# Fitting a Small Binder to a Greasy, Polar-Edged Helical Surface

How does a small protein hold a surface that is oily in one place and polar in the next? The target here is a bacterial rubrerythrin diiron-binding domain-containing protein. Its helices offer Phe24, Met27, Phe100, Val107 and Leu111, which favor nonpolar partners. Among them sit His23, Gln97, Gln110 and Asn114, which can hydrogen bond, and the charged Glu33 and Arg94. A loop near the chain's end adds Phe166, Pro168 and Phe169. A binder must cover the oily parts without stranding the polar ones.

Target sequence: MGDQPELLAALRQAIAAEVQGQHFYLMAARSTEDPKGREVFERLAAEEALHQQFLRRQHQAMQTTGRADPALRLTPPEPPSGPHPIFSPSLRDRIGQAHFEMTALSVGIQLEQNAEGFYREQARRAGDDELGAFFLRLAEWEAGHYRALLAQQDALQKDYWSAGGFAPF

The starting binder has 70 residues in three helices; helices 2 and 3 supply most of its contacts.

Starting binder: MTREEAIAEGRDLLREMRRAGASPSSINFVRFLLDFISSIEPFFEPESIYRLVYQIFRHIRPLIRRRARR

Predicted complex (target, then binder):
């Protein structure tokens, strides 16, 4: 079994990372003028808040009983999908001005890669089928976010750079 | 790449952008990134986020300096 202080520290680290991810997506939702993008970023922020809730429950269970909460079973929701999972197709009409949207995708992708990698490593280290499964389900949830953000970036990347990329003047 | 280095680069870039008359949307964009990395708890953020944001600032800076020389 993993060392209980190490596992509690890992859960606290995860909670802090999820707070940061939620904060990023709320800031992104407030900054984009794309109405679909606002809604999707708000959804991603809400899902990060759910991760925090689940992680706090596991921290409490581990702290009080030394075991993962068996009633806390995650089923990751269907991630944003389609050819433009994050932004409206009409963003292409102003892609040369969409500096915020393109950069928000890059930052979000990095955040989700970090989160997925962390959860996969914690699943590997947990050794407990219950806690390991919990971390793996969180990893799969973040992988869905990662794929949605990456798909959106892939759909827009050529158009953005063809329009000149970032242009501060 | 440290948090402090990325924040310092962002602050310097923002100052240069304001001086050079960069567009409001580009200033708001850089301010957004700076505000984000400034709000992160230093202990819990992986270096990769600070590195990414620093690299974005470094990509922008030559574009500002090129305009400022005209």
């Amino acid at each position: 079994m993993g060392d209980q202080p190490e596992l509690l520290a890992a859960l606290r680290q995860a909670i802090a990372a999820e707070v940061q991810g939620q904060h990023f997506y709320l800031m992104a939702a407030r900054s984009t003028e794309d109405p679909k993008g606002r809604e999707v970023f708000e959804r991603l922020a809400a899902e990060e808040a759910l991760h925090q809730q689940f992680l706090r429950r596991q921290h409490q269970a581990m702290q009080t009983t030394g075991r993962a909460d068996p009633a806390l079973r995650l089923t990751p929701p269907e991630p944003p999908s389609g050819p433009h999972p994050i932004f409206s197709p009409s963003l292409r009409d102003r892609i040369g001005q969409a500096h915020f949207e393109m950069t928000a995708l890059s930052v979000g992708i990095q955040l989700e890669q970090n989160a997925e990698g962390f959860y996969r490593e914690q699943a590997r280290r947990a050794g407990d089928d219950e806690l390991g499964a919990f971390f793996l389900r969180l990893a799969e949830w973040e992988a869905g976010h990662y794929r949605a953000l990456l798909a959106q970036q892939d759909a827009l990347q050529k158009d953005y750079w063809s329009a000149g990329g970032f242009a501060p003047f | 790449m440290t948090r402090e280095e990325a924040i310092a680069e962002g602050r310097d870039l923002l100052r240069e952008m304001r001086r050079a008359g960069a567009s409001p949307s580009s200033i708001n964009f850089v301010r957004f990134l700076l505000d984000f990395i400034s709000s992160i708890e230093p202990f819990f953020e992986p270096e990769s986020i600070y590195r990414l944001v620093y690299q974005i600032f470094r990509h922008i800076r030559p574009l500002i300096r090129r305009r400022a020389r005209r």

All structures and outcomes here are computed, not measured: each edit is judged from a modelled complex. Each step is compared with the best design so far.

## Step 1: Phe29→Leu, Ile56→Ala

Does the binder need a large aromatic at 29, in helix 2, and a branched side chain at 56, in helix 3? Together, Phe29→Leu and Ile56→Ala are predicted to be beneficial, and both are carried forward. Phe29 sits against the target's His99, Phe100, Thr103 and Phe166; Leu29 keeps all but Phe100. Ile56 only grazes Thr103, whereas Ala56 rests on Phe169. Perhaps smaller side chains ease the fit, but the edits are not separated.

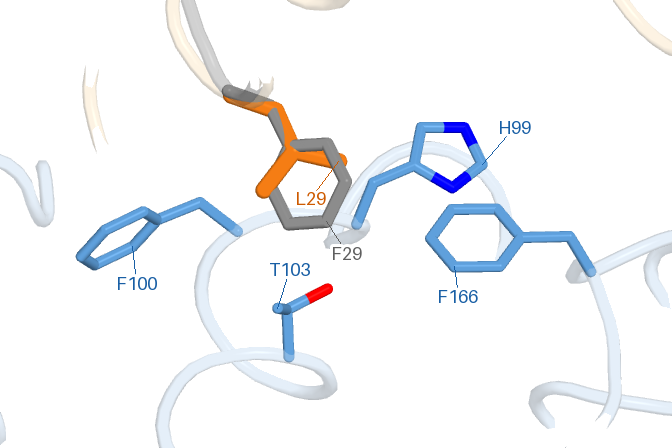
Phe29→Leu beside target residues His99, Phe100, Thr103 and Phe166; the old side chain is gray, the new one orange and the target blue. Each close-up shows one of several predicted models, with close polar atoms joined by dashes; some don't hold up in repeat predictions, and the text doesn't count them.

## Step 2: Phe32→Leu, Phe36→Met, Phe43→Leu

Can aliphatic side chains replace three more phenylalanines, two in helix 2 and one in the loop after it? The set Phe32→Leu, Phe36→Met and Phe43→Leu is predicted to be strongly deleterious, so none is kept. Leu32 loses Phe24 and Ala28 of the target, while Met36 loses Gln20, Met27 and Leu111. Residue 43 trades Ala16 for Gln20. The loss of aromatic surface may matter, though no single edit can be blamed.

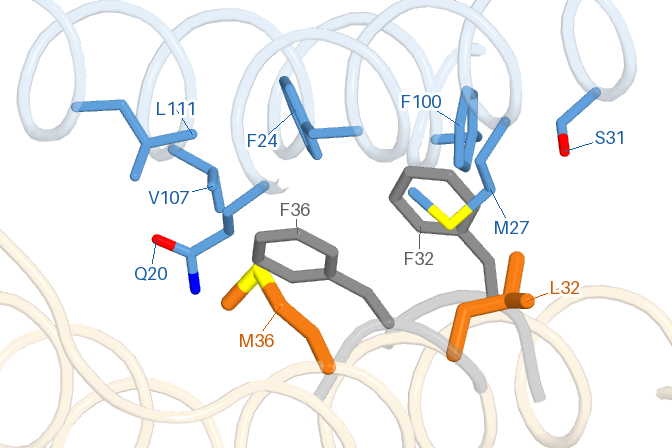
Phe32→Leu and Phe36→Met near target residues Phe24, Met27, Phe100 and Leu111.

## Step 3: Ser25→Arg

What happens when a long, positive side chain replaces a small polar one at the start of helix 2? On its own, Ser25→Arg is predicted to be beneficial and joins the best design so far. Ser25 has no steady contact with the target, and Arg25 makes only a light one with Gln97. Nearby, Ser23 gains hydrogen bonds to Pro168, but these contacts do not fully explain the gain.

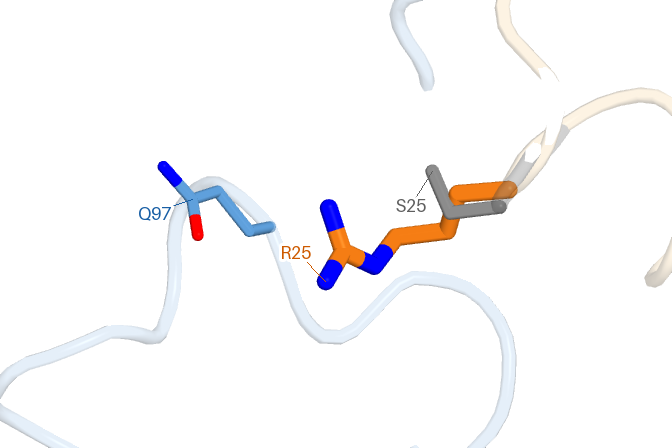
Ser25→Arg beside target residue Gln97.

## Step 4: Gly21→Val, Asp35→Leu, Ile49→Leu

Would more aliphatic bulk help at 21 in the first loop, at 35 in helix 2, and in a reshaped form at 49 in helix 3? Gly21→Val, Asp35→Leu and Ile49→Leu are together predicted to be strongly deleterious and are dropped. Ile49 had lain against the target's Gln110 and Leu111; Leu49 has no steady contact, nor do the other two new residues. The whole binder is also modelled in a different position, so the cause cannot be assigned to one edit.

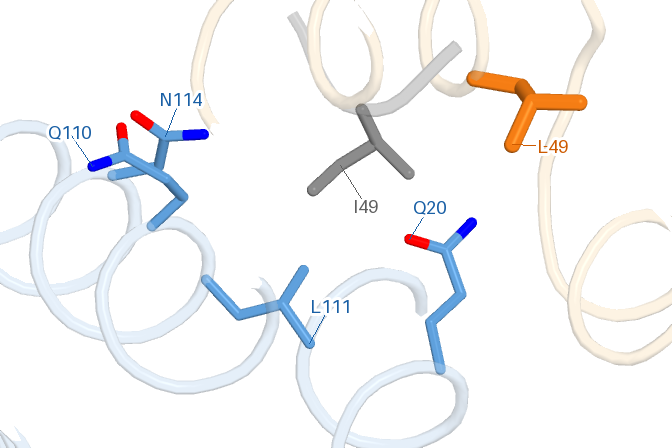
Ile49→Leu near target residues Gln110, Leu111 and Asn114.

## Step 5: Ala22→Phe, Ile49→Gln

Can position 49 be polar, and can the loop at 22 hold an aromatic? Ala22→Phe with Ile49→Gln is another strongly deleterious pair by prediction, and the best design so far stands. Phe22 finds no steady partner, though Ala22 had touched Pro168 and Phe169 only lightly. Gln49 swaps firm contact with Gln110 and Leu111 for faint touches on Gln20, Leu111 and Asn114. A polar side chain probably suits Leu111 less well, but the pair is not separated.

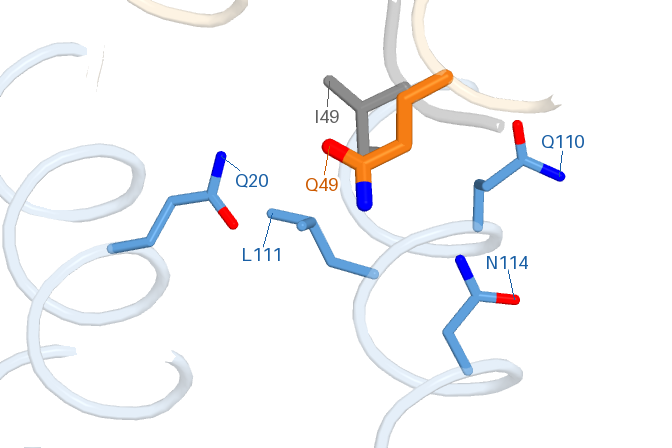
Ile49→Gln near target residues Gln20, Gln110, Leu111 and Asn114.

## Step 6: Arg25→Lys, Leu29→Arg, Leu52→Glu

How much charge can the two interface helices take? Arg25→Lys, Leu29→Arg and Leu52→Glu are predicted to be neutral as a set and are not carried forward. Lys25 forms a salt bridge with the target's Glu33, as opposite charges allow. Arg29 gives up His99, Thr103 and Phe166 but hydrogen bonds to the backbone of Ser31. Glu52, in helix 3, still lies against Val107 and Gln110 and adds Ser106. The binder shifts in the model, so gains and losses may offset.

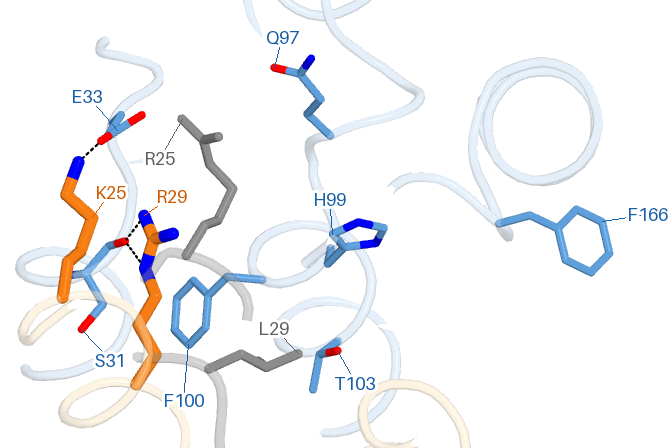
Arg25→Lys and Leu29→Arg among target residues Ser31, Glu33, Gln97, His99 and Phe166.

## Step 7: Phe44→Pro

Is the aromatic at 44, in the loop between helices 2 and 3, needed? Phe44→Pro alone is predicted to be neutral, and Phe44 stays. Phenylalanine touches the target's Ala17, Asn114, Ala115 and Phe118; proline keeps only Ala17 and Phe118. Its smaller surface would explain the narrower contact, but the losses leave the prediction about where it was.

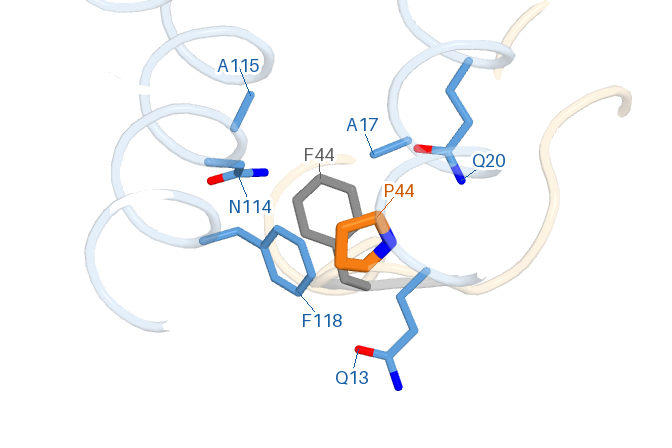
Phe44→Pro near target residues Ala17, Asn114, Ala115 and Phe118.

## Step 8: Ser26→Leu, Phe36→Tyr, Pro46→Thr

Could 26 turn nonpolar while 36 gains a hydroxyl, both in helix 2, with a change at 46 in helix 3? Ser26→Leu, Phe36→Tyr and Pro46→Thr are predicted to be beneficial together, and all three are carried forward. Leu26 leaves Phe166 and Pro168 for His99. Tyr36 keeps His23, Phe24 and Met27, loses Leu111, and hydrogen bonds to the backbone of Gln20. Residue 46 has no steady contact before or after. Tyrosine may help by joining an aromatic face to a polar group, but the credit is shared.

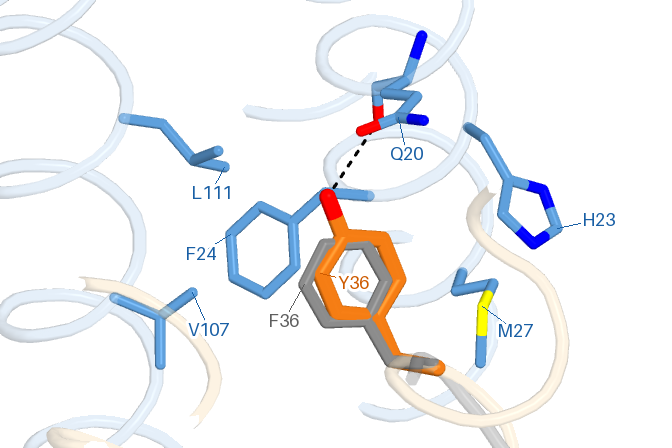
Phe36→Tyr beside target residues Gln20, His23, Phe24, Met27 and Leu111.

## Step 9: Ser48→Trp, Leu52→Trp, Arg69→Ser

Is there room for two tryptophans on helix 3? Ser48→Trp and Leu52→Trp, tried with Arg69→Ser, are predicted to be strongly deleterious; all are discarded. Trp48 adds Leu111 but gives up the serine's hydrogen bond to Asn114, and Trp52 adds Ser106. Arg69's backbone hydrogen bond to Gln97 also goes. More contact does not mean a better result here, possibly because the large rings crowd the helix.

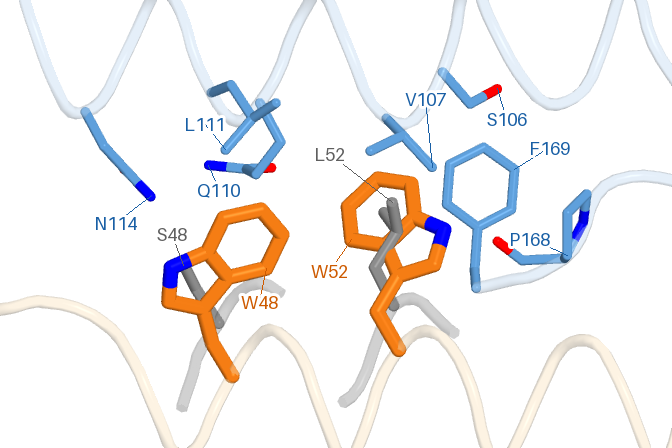
Ser48→Trp and Leu52→Trp near target residues Ser106, Val107, Gln110, Leu111 and Asn114.

## Step 10: Arg25→His, Leu29→Ala

Can both 25 and 29 be trimmed? The pair Arg25→His and Leu29→Ala is predicted to be neutral and is left out. By now Arg25 has a salt bridge with Glu33 and a hydrogen bond to Gln97, but it also lies near the like-charged Arg94. His25 keeps only the link to Gln97. Ala29 retains His99 and loses Phe100, Thr103 and Phe166. Losing the salt bridge may be partly offset by easing the repulsion.

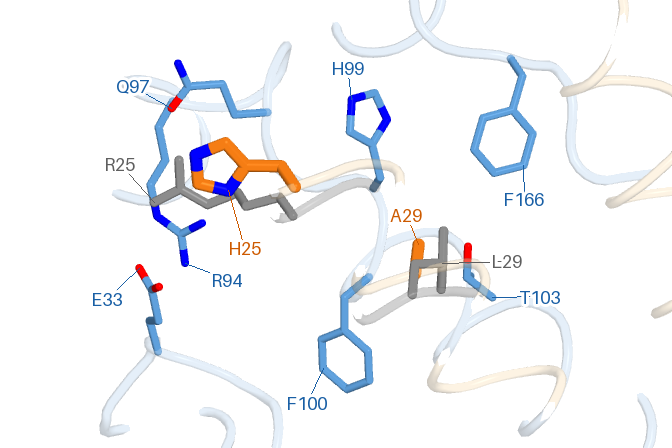
Arg25→His and Leu29→Ala near target residues Glu33, Arg94, Gln97, His99 and Phe166.

## Step 11: Glu45→Phe

Does an aromatic suit the loop at 45 better than an acid? Glu45→Phe, tested alone, is predicted to be neutral, so Glu45 remains. Phe45 keeps the contact and backbone hydrogen bond to Asn114 and adds Ala17 and Phe118. Meanwhile, neighboring Phe44 lets go of Ala17, which suggests that one ring partly replaces the other.

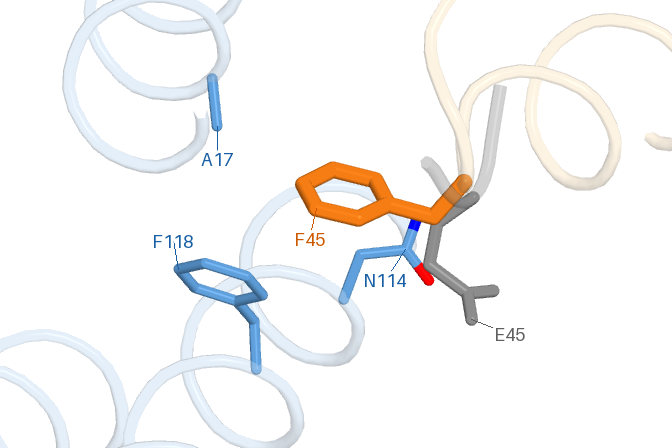
Glu45→Phe beside target residues Ala17, Asn114 and Phe118.

## Step 12: Leu29→Gln, Phe32→Leu, Arg66→Lys

What if 29 becomes polar, 32 loses its ring, and 66 in helix 3 keeps its charge in another form? Leu29→Gln, Phe32→Leu and Arg66→Lys are jointly predicted to be deleterious and are not kept. Gln29 holds Phe100 and hydrogen bonds to the backbone of Ser31, but loses His99, Thr103 and Phe166. Leu32 drops Phe24, Ala28 and Phe100. Residue 66 just brushes Gly164 either way. Lost nonpolar contact is a likely factor, though the share of each edit is unknown.

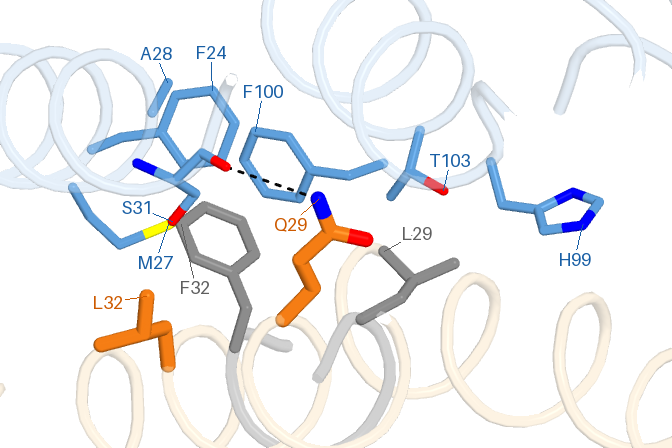
Leu29→Gln and Phe32→Leu near target residues Phe24, Ala28, Ser31, His99 and Phe100.

## Step 13: Ala56→Ile, His59→Ser, Pro62→Ala

Should 56 regain its bulk while 59 and 62, also in helix 3, get smaller? Ala56→Ile, His59→Ser and Pro62→Ala are predicted to be beneficial as a group, and all are carried forward. Ile56 now reaches Thr103 and Phe166, where Ala56 had only brushed Pro168. Ser59 keeps Phe166 and hydrogen bonds to the backbone of Ala167. Residue 62 has no steady contact either way. Isoleucine's extra size may now be useful, although the opposite edit also came in a beneficial set.

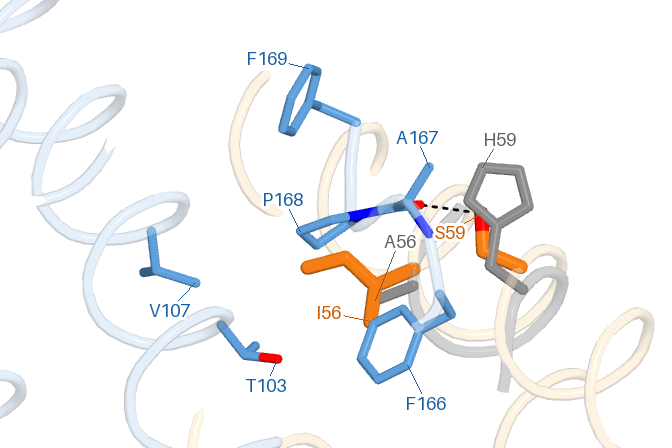
Ala56→Ile and His59→Ser beside target residues Thr103, Phe166, Ala167 and Pro168.

## Step 14: Phe44→Gln

Can loop position 44 be polar? Phe44→Gln alone is predicted to be neutral and is not adopted. Phe44 touches Gln13, Ala17, Asn114, Ala115 and Phe118, while Gln44 holds none of them steadily. Elsewhere, Tyr36 and Glu45 regain hydrogen bonds to Gln20 and Asn114, which may compensate.

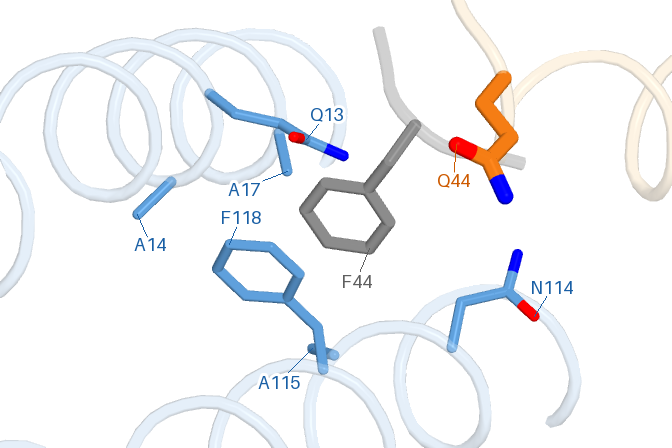
Phe44→Gln near target residues Gln13, Ala17, Asn114, Ala115 and Phe118.

## Step 15: Asp35→Arg, Ile40→Leu, Glu45→Phe

Do a reversed charge at 35, a new aliphatic shape at loop position 40, and an aromatic at 45 work together? Asp35→Arg, Ile40→Leu and Glu45→Phe are predicted to be neutral in combination, and the best design so far is unchanged. Arg35 rests on Met27, Leu40 stays on Gln20, and Phe45 stays on Asn114. Phe44 loses Asn114 and Ala115, so the modest gains may simply be balanced.

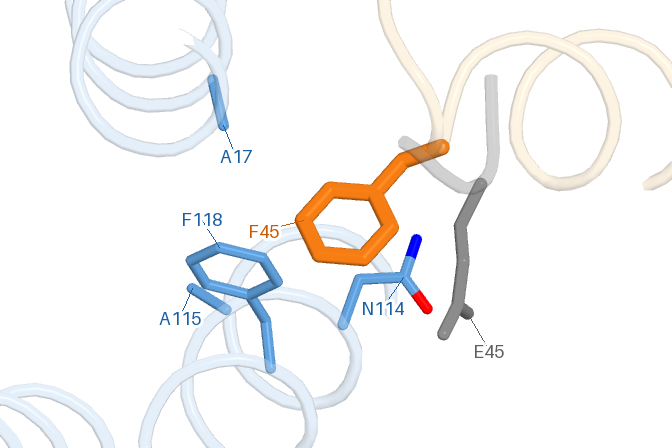
Glu45→Phe near target residues Ala17, Asn114, Ala115 and Phe118.

## Step 16: Leu26→Ala, Tyr36→Arg, Leu63→Lys

Will the interface accept less bulk at 26 and positive charge at 36 and at 63 in helix 3? Leu26→Ala, Tyr36→Arg and Leu63→Lys are predicted to be strongly deleterious together, and none is kept. Ala26 swaps His99 and Phe166 for Pro168. Arg36 holds Phe24 but loses His23 and Met27. Lys63 keeps Phe166 and adds a hydrogen bond to its backbone. Charge probably suits the oily area around 36 poorly, but the edits are not isolated.

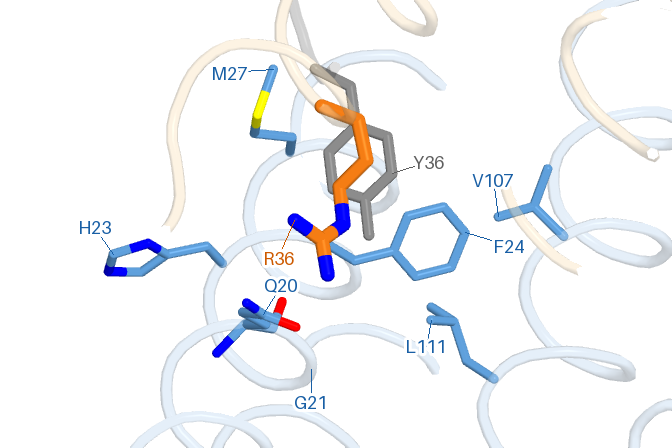
Tyr36→Arg near target residues Gln20, His23, Phe24 and Met27.

## Step 17: Leu33→Glu, Ile40→Phe, Phe44→Leu

Can 33, in helix 2, carry an acid while 40 gains a ring and 44 loses one? Leu33→Glu, Ile40→Phe and Phe44→Leu are predicted to be strongly deleterious as a set and are rejected. Glu33 of the binder barely meets Thr103 and Val107, where Leu33 had firm contact with Thr103. Phe40 adds His23, and Leu44 loses only Gln13. The acid near nonpolar Val107 is a plausible problem, but not a proven one.

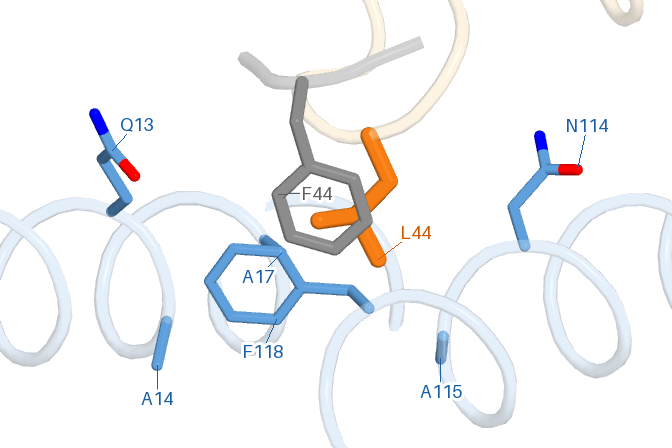
Phe44→Leu near target residues Gln13, Ala17, Asn114, Ala115 and Phe118.

The best design overall is therefore the one reached at step 13. Compared with the start, it is predicted to be strongly beneficial. It carries Arg25, Leu26, Leu29, Tyr36, Thr46, Ser59 and Ala62, with Ile56 restored.

Final binder: MTREEAIAEGRDLLREMRRAGASPRLINLVRFLLDYISSIEPFFETESIYRLVYQIFRSIRALIRRRARR

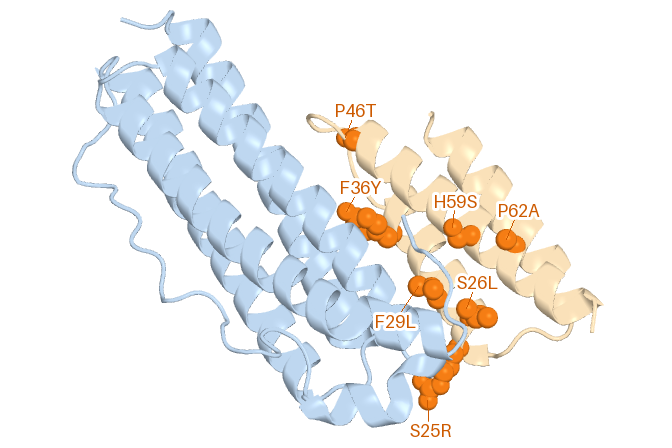
The whole final complex, with the target pale blue, the binder pale orange, and side chains that differ from the start shown as orange spheres.

## What this target wants from a binder

The predictions favor a mostly nonpolar face on helix 2. Phe32 covers Phe24, Met27, Ala28 and Phe100, and both sets that replace it with leucine do worse. At 36, an aromatic looks best: tyrosine appears in a beneficial set, methionine and arginine in strongly deleterious ones. Leu26 and Leu33 also fit this pattern, though only from combined edits. Position 29 is more forgiving: leucine is kept, and sets with alanine or arginine are neutral.

On helix 3, Ile49 against Gln110 and Leu111 is worth keeping, since the sets with leucine or glutamine there both fare far worse. Ile56 and Leu63 add nonpolar contact with Phe166, while small Ser48 and Ser59 supply hydrogen bonds. Paired tryptophans at 48 and 52 are best avoided.

At the edge, Arg25 has the clearest support, because it was tested alone; a positive charge there can meet Glu33. The loop is tolerant: proline or glutamine at 44, and phenylalanine at 45, change little. The predictions favor spending effort on the helical faces first, and placing polar groups only where the target offers them a partner.